The target was uteroglobin from Simiiformes.

Target sequence: MFMHPGASAEICPSFLEVIKTLFMGTPSNYEAAMEPFSPDQDMSEAGAQLKMMVDTLPQKARDSIMKLLEKIIKSSLCN

Starting antibody Fv, with heavy chain (HC) and light chain (LC) each numbered sequentially: VH: QVQLVQSGAEVKKPGASVKVSCKASGYTFRYHYIHWVRQAPGQGLEYMGWIVDGSGRTNYAQKFQGRVTMTRDTSISTVYMEVRRLRSDDTAVYYCATDYYDRIVWGQGTLVTVSS VL: DIVMTQSPSSLSASVGDRVTITCRASQNVYFYLHWYQHEPGKAPKLLIYAANNLAGGVTSRFSGSGSGTDFTLTISTLQPEDFATYYCLQIYRYPYTFGGGTKVDIK

Predicted starting complex, target first:
Amino acid sequence: MFMHPGASAEICPSFLEVIKTLFMGTPSNYEAAMEPFSPDQDMSEAGAQLKMMVDTLPQKARDSIMKLLEKIIKSSLCN
Amino acid sequence: QVQLVQSGAEVKKPGASVKVSCKASGYTFRYHYIHWVRQAPGQGLEYMGWIVDGSGRTNYAQKFQGRVTMTRDTSISTVYMEVRRLRSDDTAVYYCATDYYDRIVWGQGTLVTVSS
Amino acid sequence: DIVMTQSPSSLSASVGDRVTITCRASQNVYFYLHWYQHEPGKAPKLLIYAANNLAGGVTSRFSGSGSGTDFTLTISTLQPEDFATYYCLQIYRYPYTFGGGTKVDIK
Repeated sequence: MFMHPGASAEICPSFLEVIKTLFMGTPSNYEAAMEPFSPDQDMSEAGAQLKMMVDTLPQKARDSIMKLLEKIIKSSLCN
Repeated sequence: QVQLVQSGAEVKKPGASVKVSCKASGYTFRYHYIHWVRQAPGQGLEYMGWIVDGSGRTNYAQKFQGRVTMTRDTSISTVYMEVRRLRSDDTAVYYCATDYYDRIVWGQGTLVTVSS
Repeated sequence: DIVMTQSPSSLSASVGDRVTITCRASQNVYFYLHWYQHEPGKAPKLLIYAANNLAGGVTSRFSGSGSGTDFTLTISTLQPEDFATYYCLQIYRYPYTFGGGTKVDIK
């Protein structure tokens, strides 16, 4: 059975959880959010380094990125 | 403002179950971790686990694995924490808290007393 | 589990005193350490997040320092409202674990 023409791609809820935990969660939240995707050792190490760098950002920067994420999710470009 | 409001105090007998609610207001109840913590009389704070409102995924501290169940009802912005097979050492004040690690908001606490 | 060892378990101090509380992790938690103030009958209040960042609305009398395994909370000039129990919390690895607490009492 073929996919319907014109069906919009649905943003993966599990990916949104990864992005949310990256900016607003703890390292263990982020690791738990990635677990369903079975990251290898190199991916996990890279993710951990990225998470630590993001966690040094000011609260205002993280809040602004989360607001942008909400706008992206609601955008007609993604729906 | 983000606010977390918990259900009222409960008195239970050993072997029973208790279900504490935590209702959130002031934010979107999507992609948020709600954490549960308790404090027994004369004891320190003890971490119990979390639930994700968006997916319903949970994680329980090992001590509570098998006895604690966390659920959610997104239509009323509420999460629930249930402890089964209560023991006297489960007597504590139970708190829910938000997942923003730099802006944690706590519920007011729910006293659960387990006595025969 | 990561064990958080907090010292002292209690102390007596006067208004105006400088108070120092320490917390040691059994393994590296990097900077993922929070400090909470807890008064009886109230929910815990976040004072310091990520080792040394002052939480919103918290007076600058509170400061945090340290990383890795050794952390310190300092109250520069103790005020009447600061008599409470203080906890460290590591949020690096599940399960998150609290220190045993430090009760700060009036001398």

All structures and changes in binding described here were computed from predicted interfaces, not measured.

In round 1, HC Y101->S scored below the starting design. The tyrosine, in CDR-H3, had lain against target D55 and R62 and hydrogen-bonded to the D55 backbone. The variant could not be placed reliably on the target, perhaps because serine is too short to span that surface.

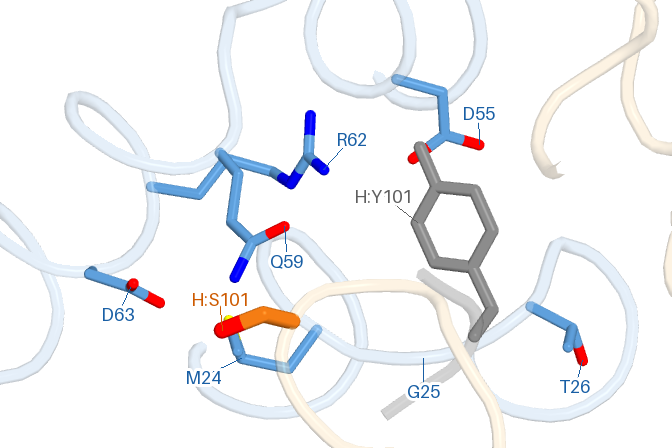
HC Y101->S on the earlier pose near target D55 and R62, with the old side chain gray, the new one orange and target residues blue. Dashes in these pictures mark polar contacts in a single prediction; the text follows the consensus of the predictions, so the two can differ.

Round 2 combined HC D102->G with LC Y30->N/F31->N/R93->K and scored far below the start. HC D102 had formed a salt bridge with target R62, while the CDR-L1 rings of LC Y30 and F31 had covered target M52 and D55, respectively. LC R93 had only grazed target S28. No dependable complex emerged. Losing a charge pair and aromatic surface together was a plausible cause, but the mutations could not be separated.

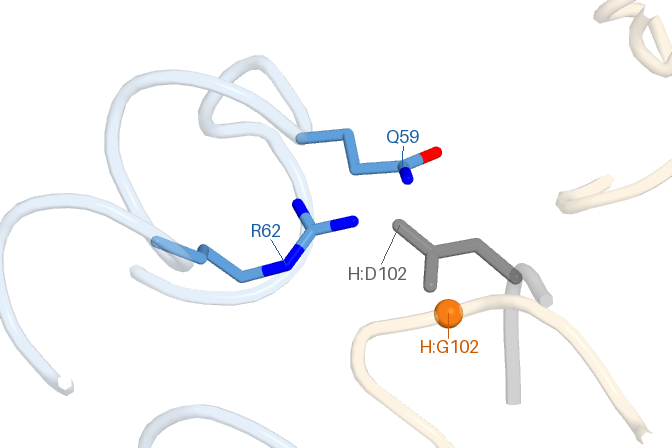
HC D102->G on the earlier pose, with target Q59 and R62.

HC D102->G with LC Y30->N/R93->K/Y94->F, in round 3, scored below the start. The salt bridge to target R62 disappeared, and LC N30 scarcely reached target M52. LC F94 kept its packing and backbone hydrogen bond with target S28 but, lacking a hydroxyl, lost the bond to N29. HC Y101 also shifted from target D55 toward M24 and M66. Any of these changes could have contributed.

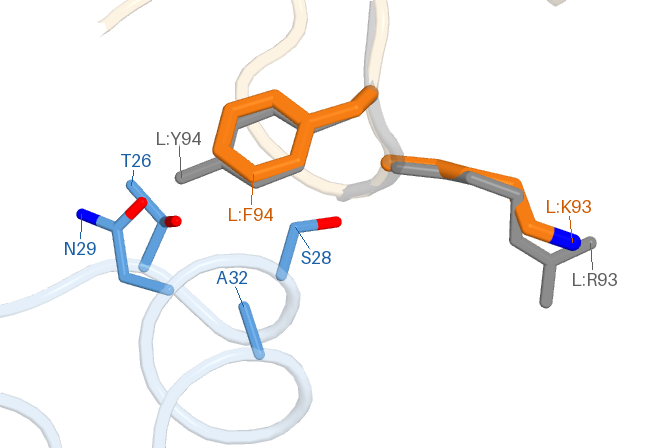
LC R93->K/Y94->F beside target S28, N29 and A32.

Round 4 tested HC Y33->S, which scored about level with the start. This CDR-H1 tyrosine had hydrogen-bonded to target E17 and rested on T21 and N29, whereas serine only brushed N29. Elsewhere, LC Y96 gained packing on target S28, and HC Y101 lost its bond to the target D55 backbone. The contacts did not explain why removing the ring cost so little.

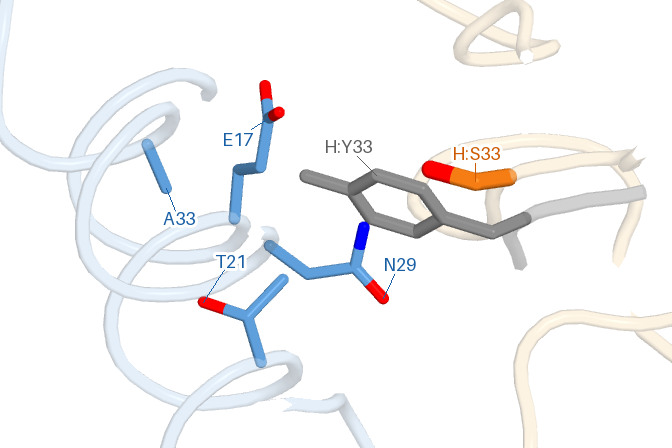
HC Y33->S with target E17, T21 and N29.

LC I91->T/Y94->F scored far below the start in round 5. In CDR-L3, I91 had packed against target T26 and Y94 had hydrogen-bonded to target N29; the variant's position was uncertain. Because LC Y94->F had been compatible with a defined complex in round 3, suspicion fell on the smaller, more polar threonine, although it was never tested alone.

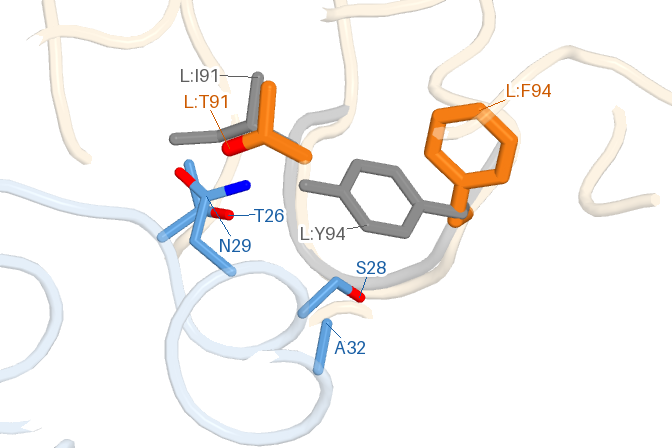
LC I91->T/Y94->F on the earlier pose, with target T26, S28 and N29.

In round 6, HC R103->Y with LC Y30->L/Y32->R/Y94->D likewise scored far below the start. These mutations removed the salt bridge from HC R103 to target D63, along with LC rings that had contacted target M52, P27, D55, S28 and N29. No trustworthy pose was found. Charged groups may have been poor substitutes for broad aromatic faces, but no single mutation could be blamed.

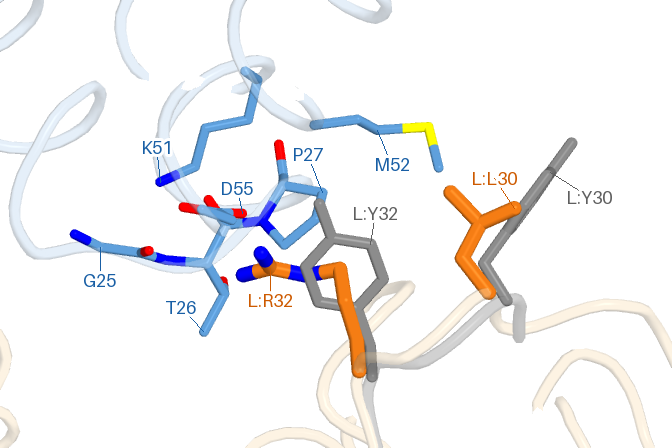
LC Y30->L/Y32->R on the earlier pose, with target P27, M52 and D55.

Round 7 introduced LC Y32->I alone, and the score fell far below that of the start. The tyrosine had packed against target P27, M52 and D55 while hydrogen-bonding to D55. With isoleucine, the binding mode could not be assigned. Hydrophobicity alone thus appeared insufficient here, where a flat ring with a polar tip can serve both nonpolar and acidic neighbors.

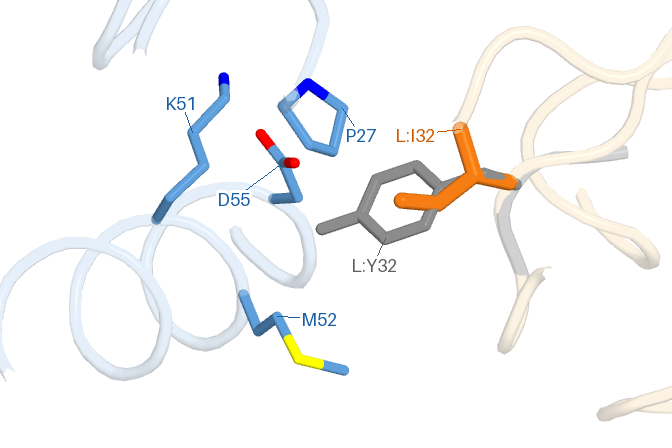
LC Y32->I on the earlier pose, with target P27, M52 and D55.

The round 8 pair, HC Y33->N/R103->N, scored below the start. HC N33 hydrogen-bonded to target N29 but gave up the tyrosine's contacts with E17 and T21. HC N103 made no lasting contact, whereas arginine had reached target Q59 and D63, and HC Y31 came away from target L16. Since serine had been tolerated at HC 33, loss of that ring alone seemed an unlikely explanation.

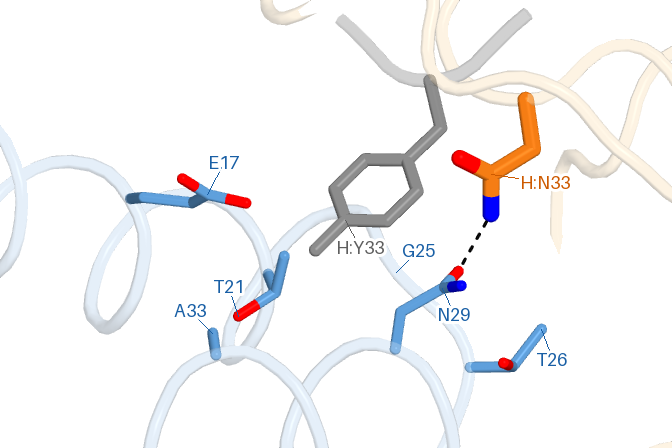
HC Y33->N with target E17, T21 and N29.

In round 9, LC N52->S scored above the start and became the best design so far. Neither asparagine nor serine at this CDR-L2 position touched the target consistently, so direct contacts did not account for the gain.

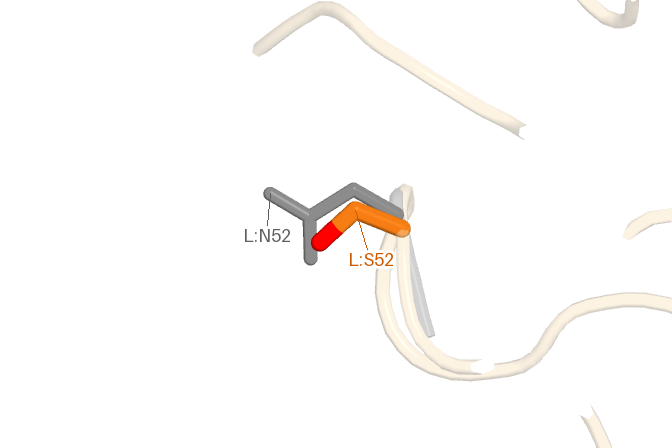
LC N52->S, with no target residue close enough to be drawn.

Round 10 added HC H32->N/G54->D, which scored above the best design so far and was carried forward. In CDR-H1, histidine had both packed against and hydrogen-bonded to target K20; asparagine, whose amide oxygen can accept a bond from lysine, kept only the hydrogen bond. HC 54, in CDR-H2, had no persistent contact before or after, and HC V52 lost its packing on target E17. The contacts offered no clear reason for the improvement.

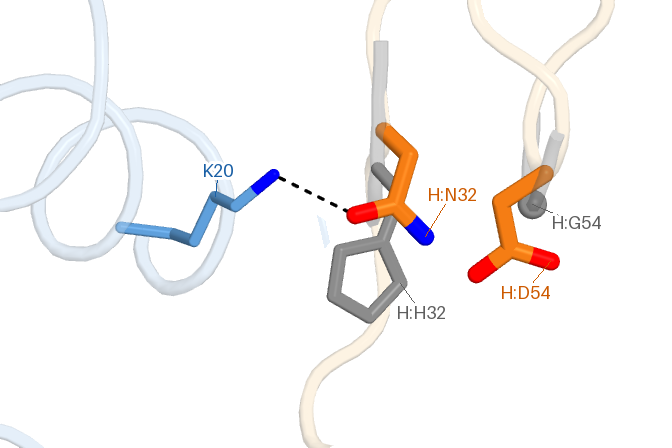
HC H32->N/G54->D with target K20.

HC D102->G, made alone in round 11, scored below the best design so far. The aspartate had hydrogen-bonded to target Q59 and paired with R62, whereas glycine made a main-chain hydrogen bond to M24. HC Y101 moved from target D55 to Q59 and D63, and HC R103 lost its salt bridge to D63. In this loop, the new contacts apparently did not repay the lost charge pairs.

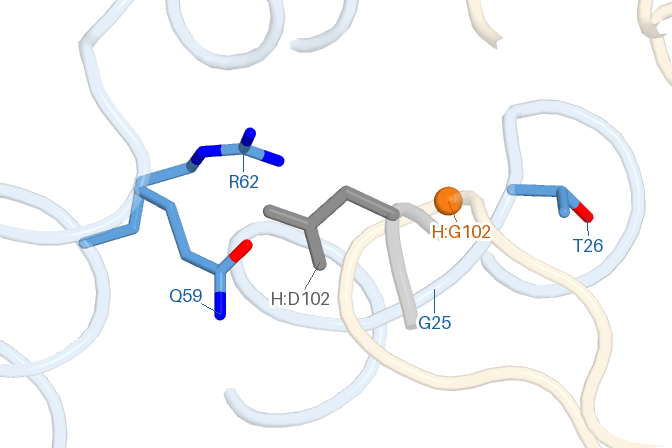
HC D102->G with target G25, T26, Q59 and R62.

In round 12, HC R103->K with LC Y49->T came in below the best design so far. Lysine kept the positive charge but not the salt bridge to target D63. Threonine, at a framework position, lost the tyrosine's packing on target Q59. Shorter reach could have explained either loss.

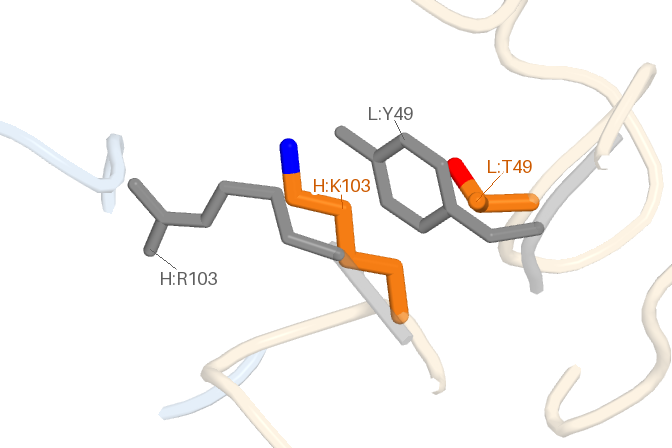
HC R103->K and LC Y49->T, with the old binder laid onto the new pose and no target residue close enough to be drawn.

Round 13, HC F29->L/D99->T/D102->G with LC R93->K, scored below the best design so far. HC F29, in CDR-H1, had rested on target M66, L69, I73 and K20. Leucine contacted K20 and E70 but left the hydrophobic residues. HC T99 kept the aspartate's hydrogen bond to target N29 and added packing on T26, while LC 93 still only skimmed target S28. The salt bridges to target R62 and D63 were lost as in round 11, so the decline could not be pinned on leucine.

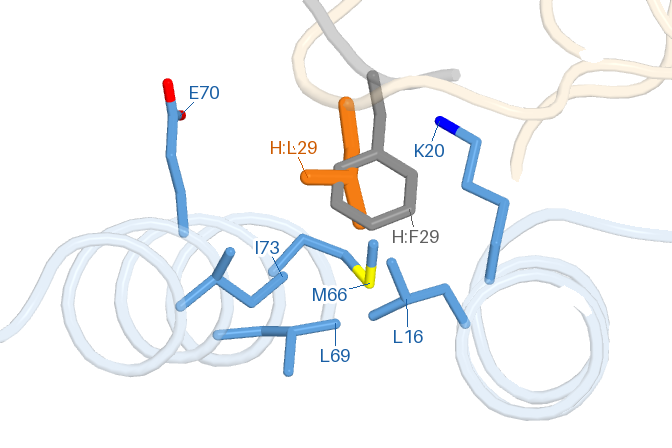
HC F29->L with target K20, M66, L69, E70 and I73.

For HC Y101->D/D102->E, in round 14, the score was below that of the best design so far. HC D101 bonded to target Q59 but lost the tyrosine's packing on D55 and R62 and its main-chain bond to M24. HC E102, though still acidic, kept neither the contact with target Q59 nor the bridge to R62. Together with round 1, this suggested that HC 101 needed a large ring.

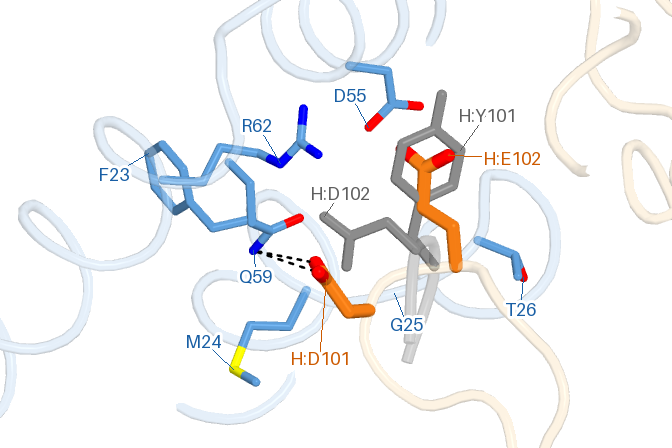
HC Y101->D/D102->E with target M24, D55, Q59 and R62.

In round 15, HC R30->A/D102->G/R103->I/I104->L scored above the best design so far and replaced it. The salt bridges to target R62 and D63 were gone, and HC G102 lay lightly against target M24, G25 and T26. HC I103 and L104 made no sustained contact, and HC 30 remained marginal to target K20. HC D99 gained packing on target T26 and N29, and HC Y101 on F23. Packing was lost between HC Y101 and target D55, LC F31 and target T56, and LC Y96 and target T26. Since HC D102->G alone had scored lower, its effect seemed to depend on the accompanying mutations, possibly because they let CDR-H3 settle differently.

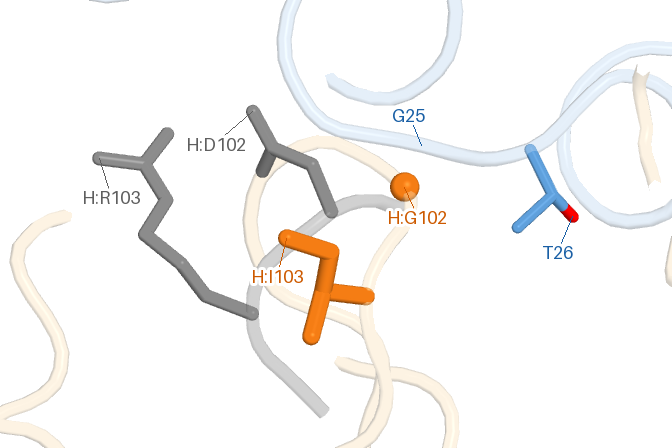
HC D102->G/R103->I near target G25 and T26, with the old binder laid onto the new pose.

Round 16 paired HC V52->L with LC Y96->I and scored far below the best design so far. The longer leucine packed on target E17, which valine had hardly reached. Isoleucine, however, lost the tyrosine's hydrogen bonds to target T26 and N29 and its packing on S28. HC Y33, W50 and D99 also lost packing on target E17, A32 and N29, respectively. Removal of the LC Y96 ring and hydroxyl was the likelier cause, though it was not isolated.

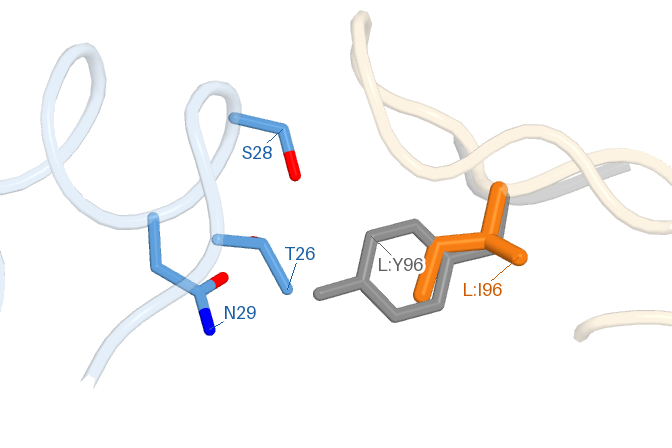
LC Y96->I with target T26, S28 and N29.

The overall best was the round 15 design, which scored far above the start and had a confidently predicted interface. It carried HC R30->A/H32->N/G54->D/D102->G/R103->I/I104->L and LC N52->S.

Final sequence: VH: QVQLVQSGAEVKKPGASVKVSCKASGYTFAYNYIHWVRQAPGQGLEYMGWIVDDSGRTNYAQKFQGRVTMTRDTSISTVYMEVRRLRSDDTAVYYCATDYYGILVWGQGTLVTVSS VL: DIVMTQSPSSLSASVGDRVTITCRASQNVYFYLHWYQHEPGKAPKLLIYAASNLAGGVTSRFSGSGSGTDFTLTISTLQPEDFATYYCLQIYRYPYTFGGGTKVDIK

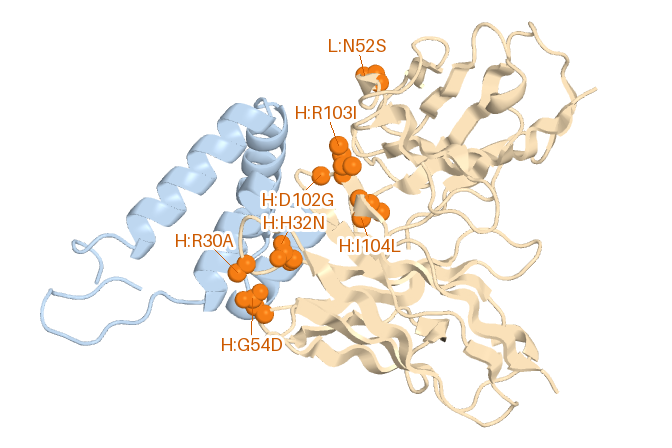
The final complex, with the target pale blue, the binder pale orange and side chains differing from the start as orange spheres.

Overall, the predictions favored aromatic side chains with hydrogen-bonding tips around the target's G25–T26 loop and neighboring helices. The clearest cases were LC Y32, against target P27, M52 and D55, and HC Y101, which ended against target F23, M24, Q59, R62 and D63. Combined mutations gave weaker support for LC Y96, Y94 and I91 along target T26–N29, for the LC Y30 and F31 rings over target M52 and D55, and for HC F29 on the hydrophobic patch of target M66, L69 and I73. The best design also offered polar partners to target K20 (HC N32) and N29 (HC D99), and arginines to target E17 (HC R57) and E31 (LC R93).

The predictions disfavored trading the contacting rings for small, aliphatic or charged residues, although HC 33 tolerated serine. Keeping a charge, as with HC R103->K or D102->E, did not preserve its salt bridge. The bridges to target R62 and D63 were dispensable only in the round 15 combination, so glycine at HC 102 was favored in that setting and not on its own.